The starting design is a 63-residue minibinder that lays its second and third helices against a mostly helical surface of the transcriptional regulator MntR from Spirochaetota.

Target sequence: MQRSGEDYLEAVLALSEEHEKVRTTDVALRLGVSKPSVTRAMRNLSDGGYIEQEAYGDIKLTEKGRIKAAQIYFRHKTITTFLHEILGVDPEVAEADACLIEHDISNETMEKLAIFMRKLEEQG

Starting binder: SSKRRRRLRKKLKILEKKYKNPDEFLPELYEIFEEFDLDEEDKQEVLKVYADIIDESIKRERQ

Nothing here is measured: all structures and outcomes are computed predictions.

The binder's helix 2 lies over target F74, T78 and the stretch from A114 to R118. Helix 3 follows the target from F74 back to E63 and reaches S16 through E20. Each candidate is compared with the baseline, the best design so far.

Q: What does I58Y do in helix 3?

A: Predicted binding is about the same, so I58 stays. Isoleucine and tyrosine both rest against target E17. Elsewhere, binder P22 meets target Y73 and binder L47 meets target I67, without apparent benefit.

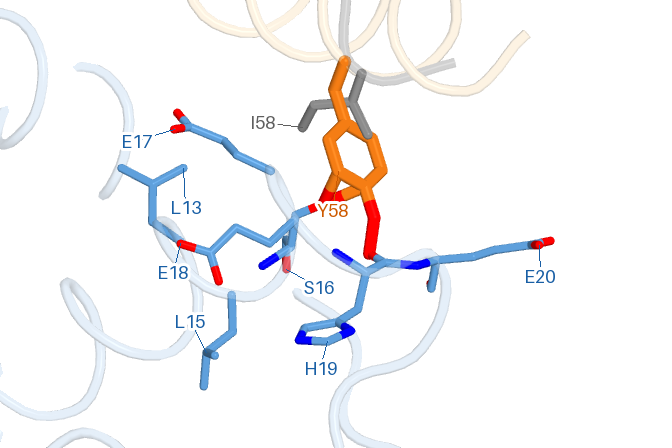
I58Y near target S16, E17 and E20, with the old side chain gray, the new one orange and target residues blue. In every panel, a dashed line is a polar contact in that particular model; the text counts only contacts that most of the models share.

Q: What about V49K, also in helix 3?

A: This candidate is predicted to bind far more weakly and cannot be placed reliably. V49 has no steady contact with the target, so contacts do not explain the loss. Replacing a hydrophobic side chain with a charged one may disturb the binder's own packing.

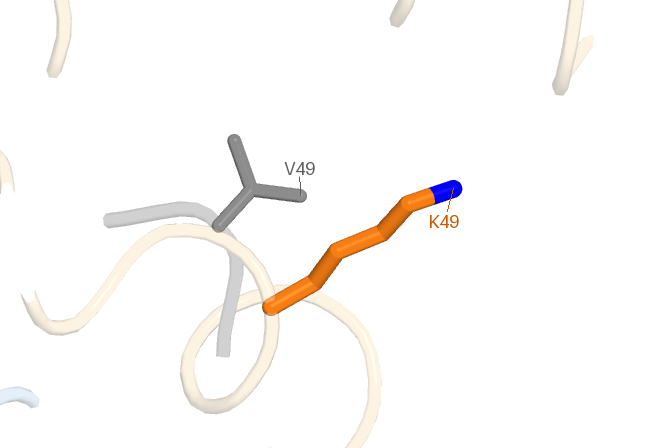
V49K laid onto the earlier design's pose, with no target residue close enough to draw.

Q: How does E34P fare in helix 2?

A: It is predicted to bind more weakly. E34 lies against target I115 and R118 and forms a salt bridge with the arginine. Proline keeps only I115, although binder Y30 gains target E121. The lost charge pair is a plausible cause, as is proline's tendency to disrupt helices.

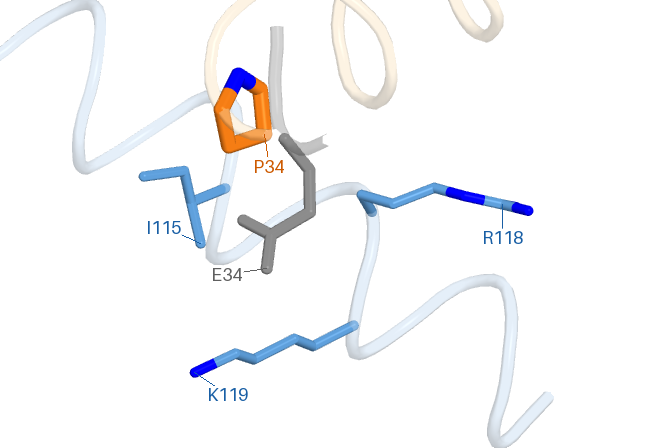
E34P beside target I115, R118 and K119.

Q: Suppose helix 3 takes Q44W?

A: Much weaker binding is predicted. Glutamine only grazes target I67, and with tryptophan the binder has no dependable placement. The large double ring may fit poorly there.

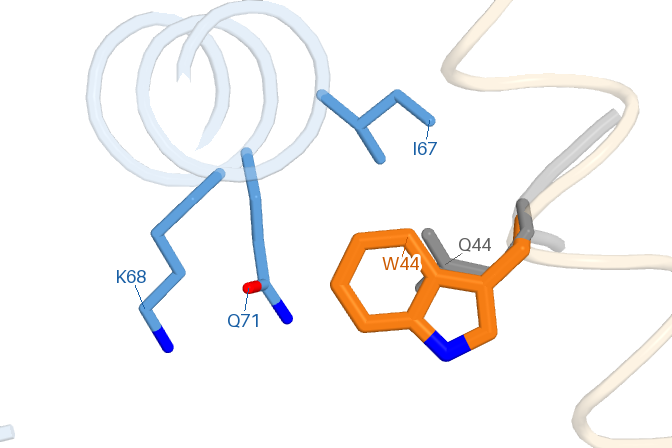
Q44W with target I67, K68 and Q71.

Q: What follows from Y30M in helix 2?

A: The prediction is weaker binding, with an uncertain pose. Y30 nestles among target F74, T78, A114, M117 and R118 and hydrogen-bonds to T78. Methionine is hydrophobic but lacks the flat ring and hydroxyl that probably suit this partly polar site.

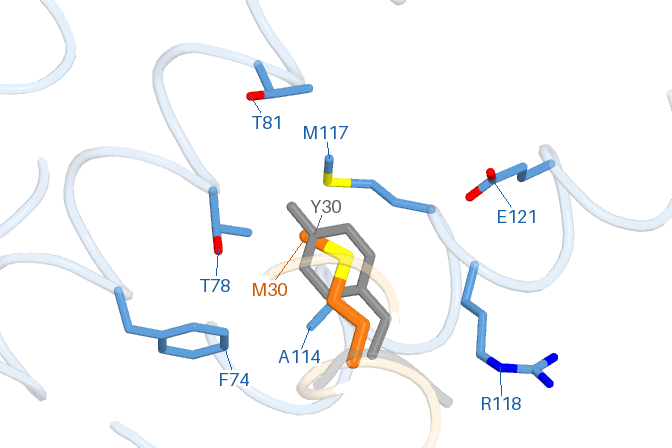
Y30M among target F74, T78, A114, M117 and R118.

Q: And its neighbor, with L29I?

A: This candidate is predicted to bind more tightly and becomes the baseline. Both isomers touch target F74. Elsewhere, binder F33 gains target A114, while binder D23 loses its salt bridge to target K77. Isoleucine branches closer to the backbone, which may adjust how helix 2 settles.

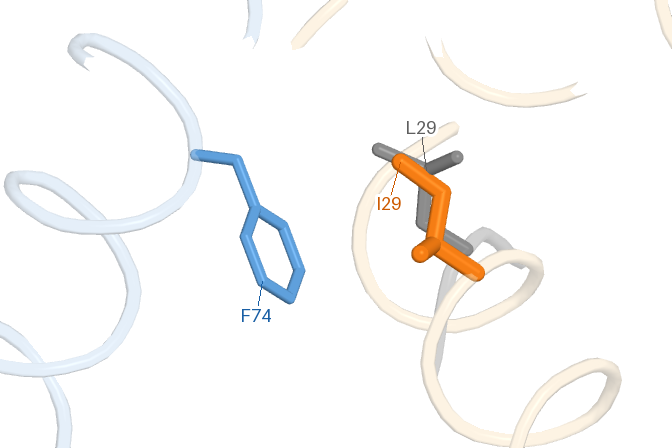
L29I next to target F74.

Q: With I29 in place, what does Y30D do?

A: Predicted binding falls sharply, and no trustworthy pose emerges. Aspartate is short and charged, so it probably cannot fill the tyrosine's space between target F74 and M117, and burying it would mean stripping away its water.

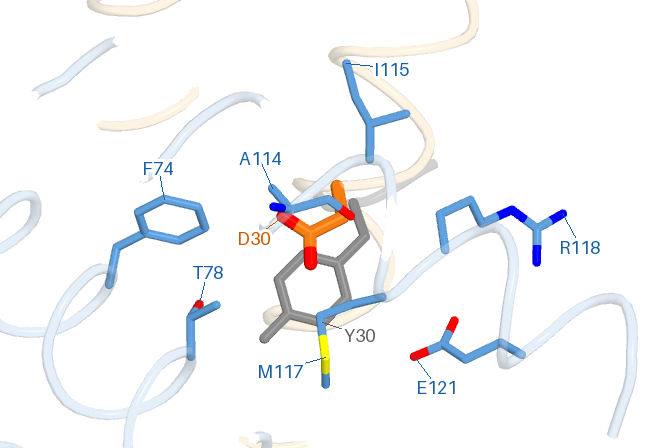
Y30D laid onto the earlier design's pose, near target F74, T78, A114 and M117.

Q: How does Q44W behave on this baseline?

A: Again it is predicted to bind far more weakly. Glutamine's light touch on target I67 gives way to an unresolved pose, so tryptophan fares poorly with either leucine or isoleucine at binder position 29.

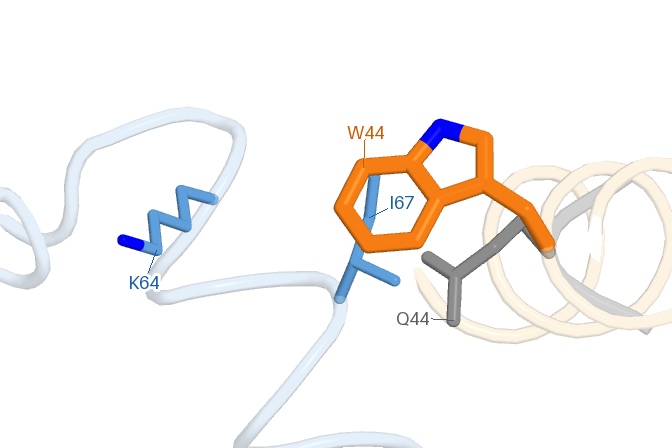
Q44W beside target K64 and I67.

Q: What happens with P27E in helix 2?

A: The model expects much weaker binding and cannot settle on a placement. P27 only brushes target E121. A glutamate might repel that acidic residue, or proline might help shape the helix; so faint a contact cannot decide between these readings.

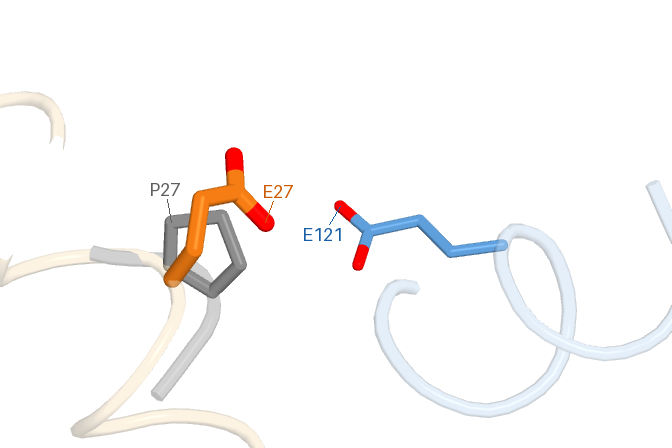
P27E near target E121.

Q: What about Y30W/A51W, a tryptophan on each contacting helix?

A: The pair is predicted to bind far more weakly, with no reliable pose. In the baseline, Y30 hydrogen-bonds to target T78 within its hydrophobic site, and A51 sits against target R66. Either tryptophan could crowd the interface, and their effects cannot be separated.

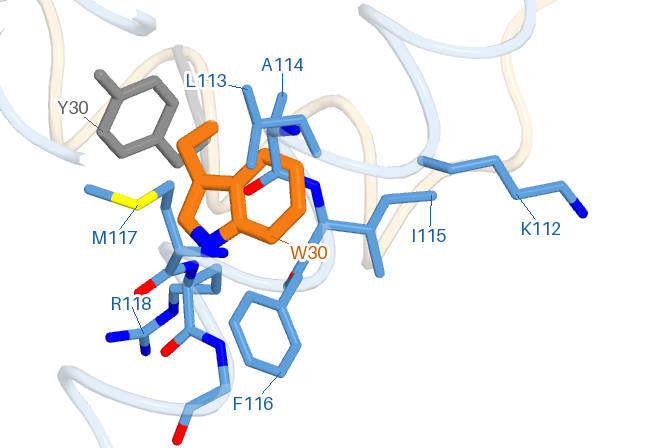
Y30W laid onto the earlier design's pose, near target A114, M117 and R118.

Q: What does R62K do at the end of helix 3?

A: Predicted binding is essentially unchanged, and R62 stays. In this baseline, arginine hydrogen-bonds to the backbone of target S16. Lysine reaches the backbones of target S16 and H19 and leans on E17. Either long, positive hydrogen-bond donor seems to serve.

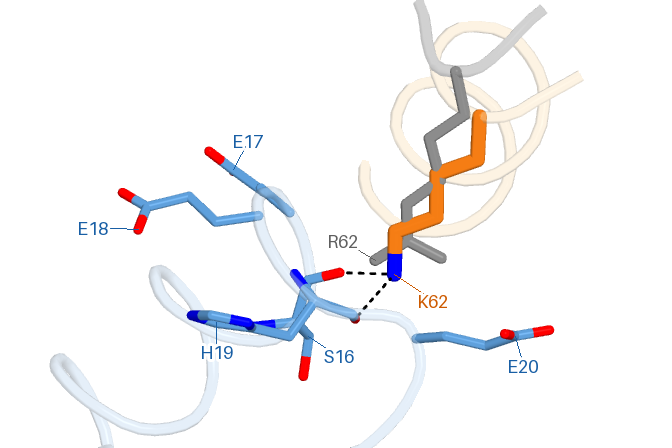
R62K with target S16, E17 and H19.

Q: Suppose helix 2 takes L26F/E34L?

A: Binding is predicted to be much weaker, and the placement becomes uncertain. L26 lies against target F74 and K77, while E34 pairs with target R118 despite sitting near the target's negative E122. Leucine removes that repulsion but cannot form the salt bridge, and phenylalanine may be too large. Either change could be responsible.

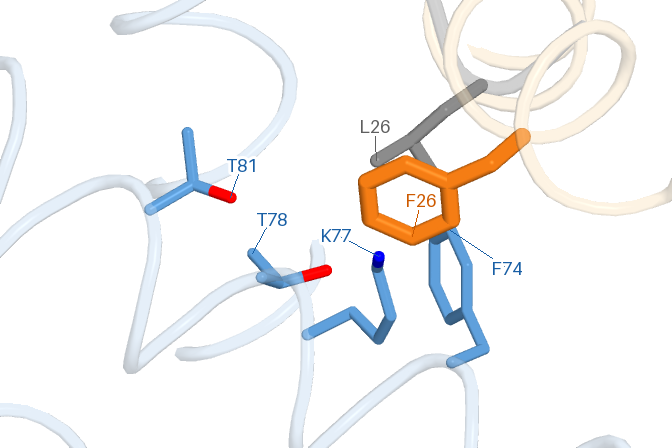
L26F among target F74, K77, T78 and T81.

Q: How does L47Y fare in helix 3?

A: Tighter binding is predicted, and Y47 joins I29 in the baseline. Leucine touches target Q71, while tyrosine also reaches F74, plausibly helped by its longer, aromatic side chain. Elsewhere, binder D23 regains its salt bridge to target K77, binder F33 trades target A114 for E111, and binder E40 no longer sits close to that like-charged glutamate.

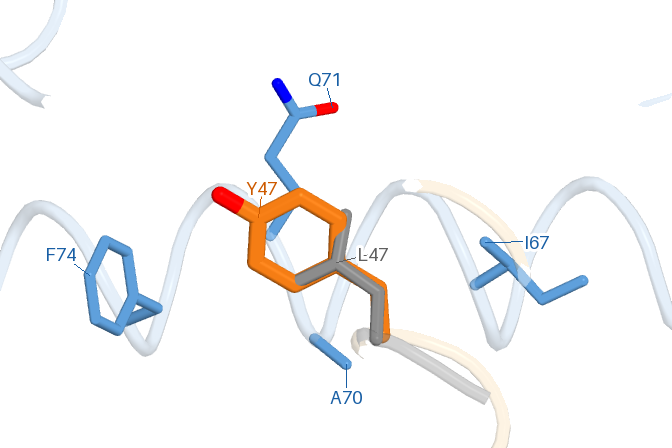
L47Y with target I67, A70, Q71 and F74.

Q: What about A51V, one turn along?

A: It is predicted to bind far more weakly. Valine keeps alanine's contact with target R66 and adds A70. Binder F33 and Q44 also gain contacts, with target A114 and I67 respectively, but binder E40 again approaches target E111. The branched side chain may nudge a closely fitted helix out of position, a reminder that added contact need not help.

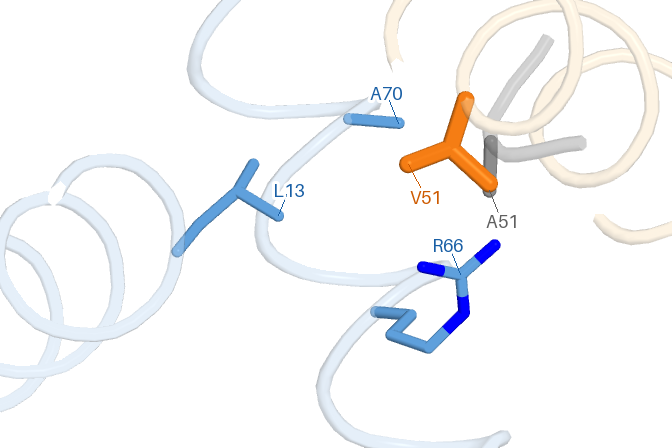
A51V near target L13, R66 and A70.

Q: What comes of Q44V/K48W in the same helix?

A: Predicted binding weakens greatly. Valine, like glutamine, hardly reaches target I67. K48 forms a salt bridge with target E63 and rests on I67; tryptophan touches both but has no charge to offer. Losing that pairing may matter, though neither change is tested alone.

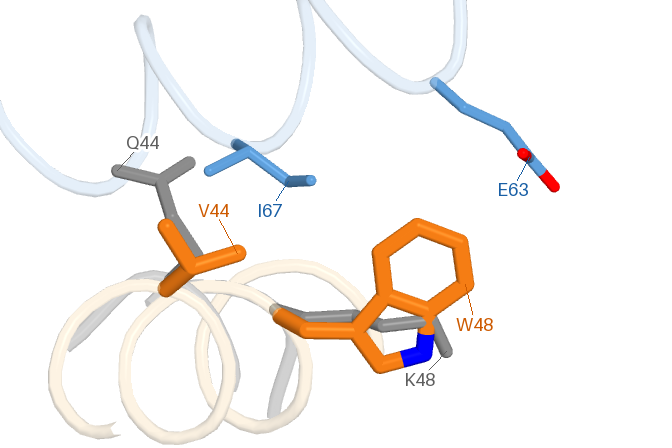
Q44V/K48W beside target E63 and I67.

Q: And Y50F/D52N, also in helix 3?

A: This pair is predicted to bind more tightly, and both changes enter the baseline. Phenylalanine keeps tyrosine's contacts with target A70, Y73 and F74, and asparagine replaces the salt bridge to target R66 with a hydrogen bond. Binder D23 also gains a hydrogen bond to target Y73. Shedding a hydroxyl and a charge may make this face easier to bury, but the credit belongs to the pair.

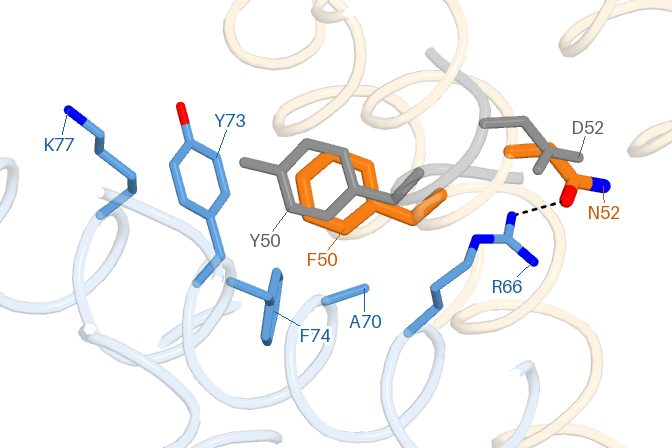
Y50F/D52N with target R66, A70, Y73 and F74.

Q: What does Q44Y do?

A: It is predicted to bind about as tightly, so Q44 remains. Tyrosine makes fuller contact with target I67 than glutamine does, and binder A51 now touches I67 too. On this baseline, at least, the position accepts a ring, so the earlier losses may reflect tryptophan's particular size or shape.

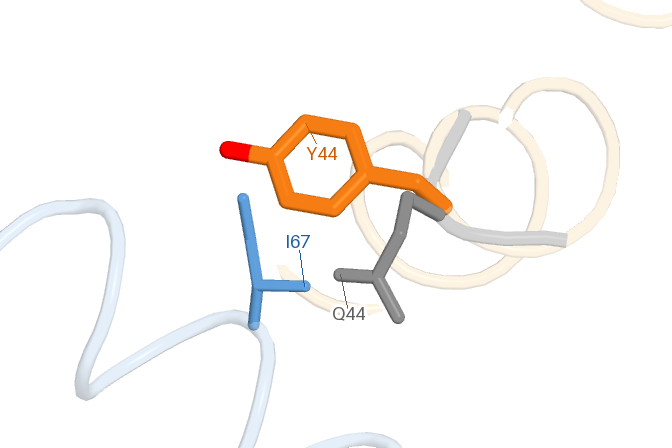
Q44Y next to target I67.

Q: How does I54V fare, further along helix 3?

A: The candidate is predicted to bind more weakly. Isoleucine rests on target A70 and Y73, whereas valine touches target L13 instead, and binder A51 gains target I67. With one carbon fewer, valine probably covers the hydrophobic patch less well.

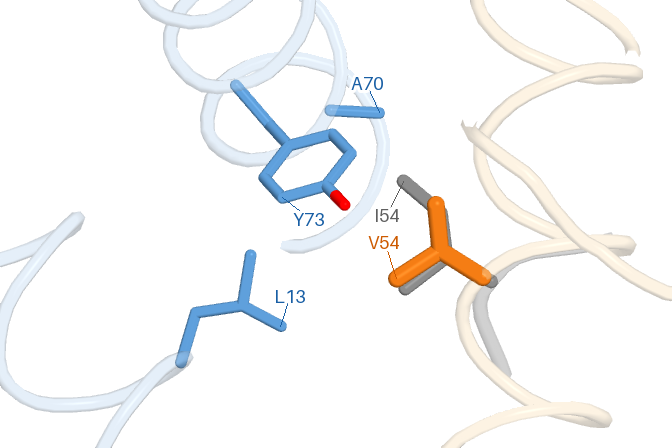
I54V among target L13, A70 and Y73.

Q: What about K43Q, early in helix 3?

A: Predicted binding holds about level, and K43 stays. Lysine lies against target E111 and forms a salt bridge with it, while glutamine hydrogen-bonds to target N107 and E111. Those neutral bonds seem to make up for the charge pair.

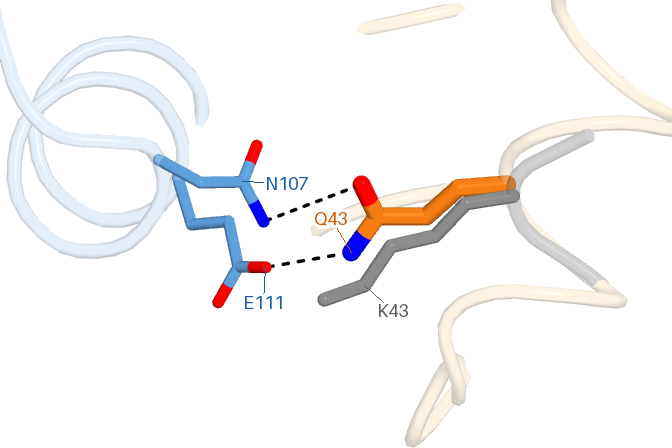
K43Q beside target N107 and E111.

The best design overall carries L29I/L47Y/Y50F/D52N. It is predicted to bind far more tightly than the start, with a confidently modelled interface.

Its sequence: SSKRRRRLRKKLKILEKKYKNPDEFLPEIYEIFEEFDLDEEDKQEVYKVFANIIDESIKRERQ

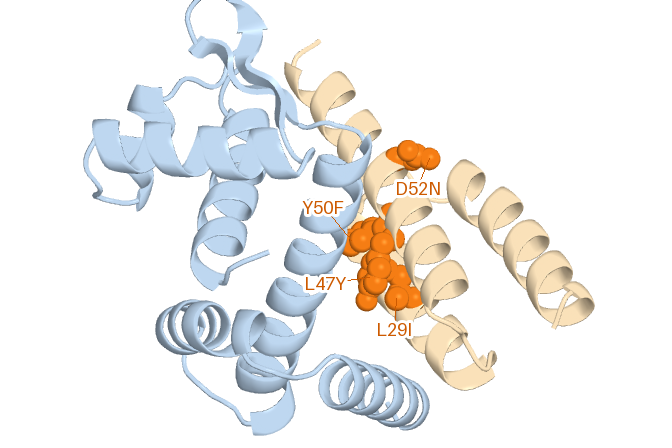
The final complex, with the target pale blue, the binder pale orange and the side chains that differ from the start as orange spheres.

What, then, does this target want? The predictions favor hydrophobic cover around target F74, supplied by binder L26, I29, Y30, F33, Y47 and F50. They prefer isoleucine at binder position 29, tyrosine at 30 for its ring and hydrogen bond to target T78, and tyrosine at 47 to span target Q71 and F74. Further along helix 3, they favor F50 and N52 together, a small alanine at 51, and isoleucine at 54 against target A70 and Y73.

Around that core, the predictions favor polar partners: binder E34 for target R118, lysine or glutamine at 43 for target E111, and arginine or lysine at 62 for the backbone near target S16. They advise against methionine or aspartate at binder position 30, proline at 34, tryptophan at 44 and added bulk at 51, as well as the pairs L26F/E34L and Q44V/K48W. They also disfavor P27E and V49K, which introduce charges where the binder has little or no contact with the target.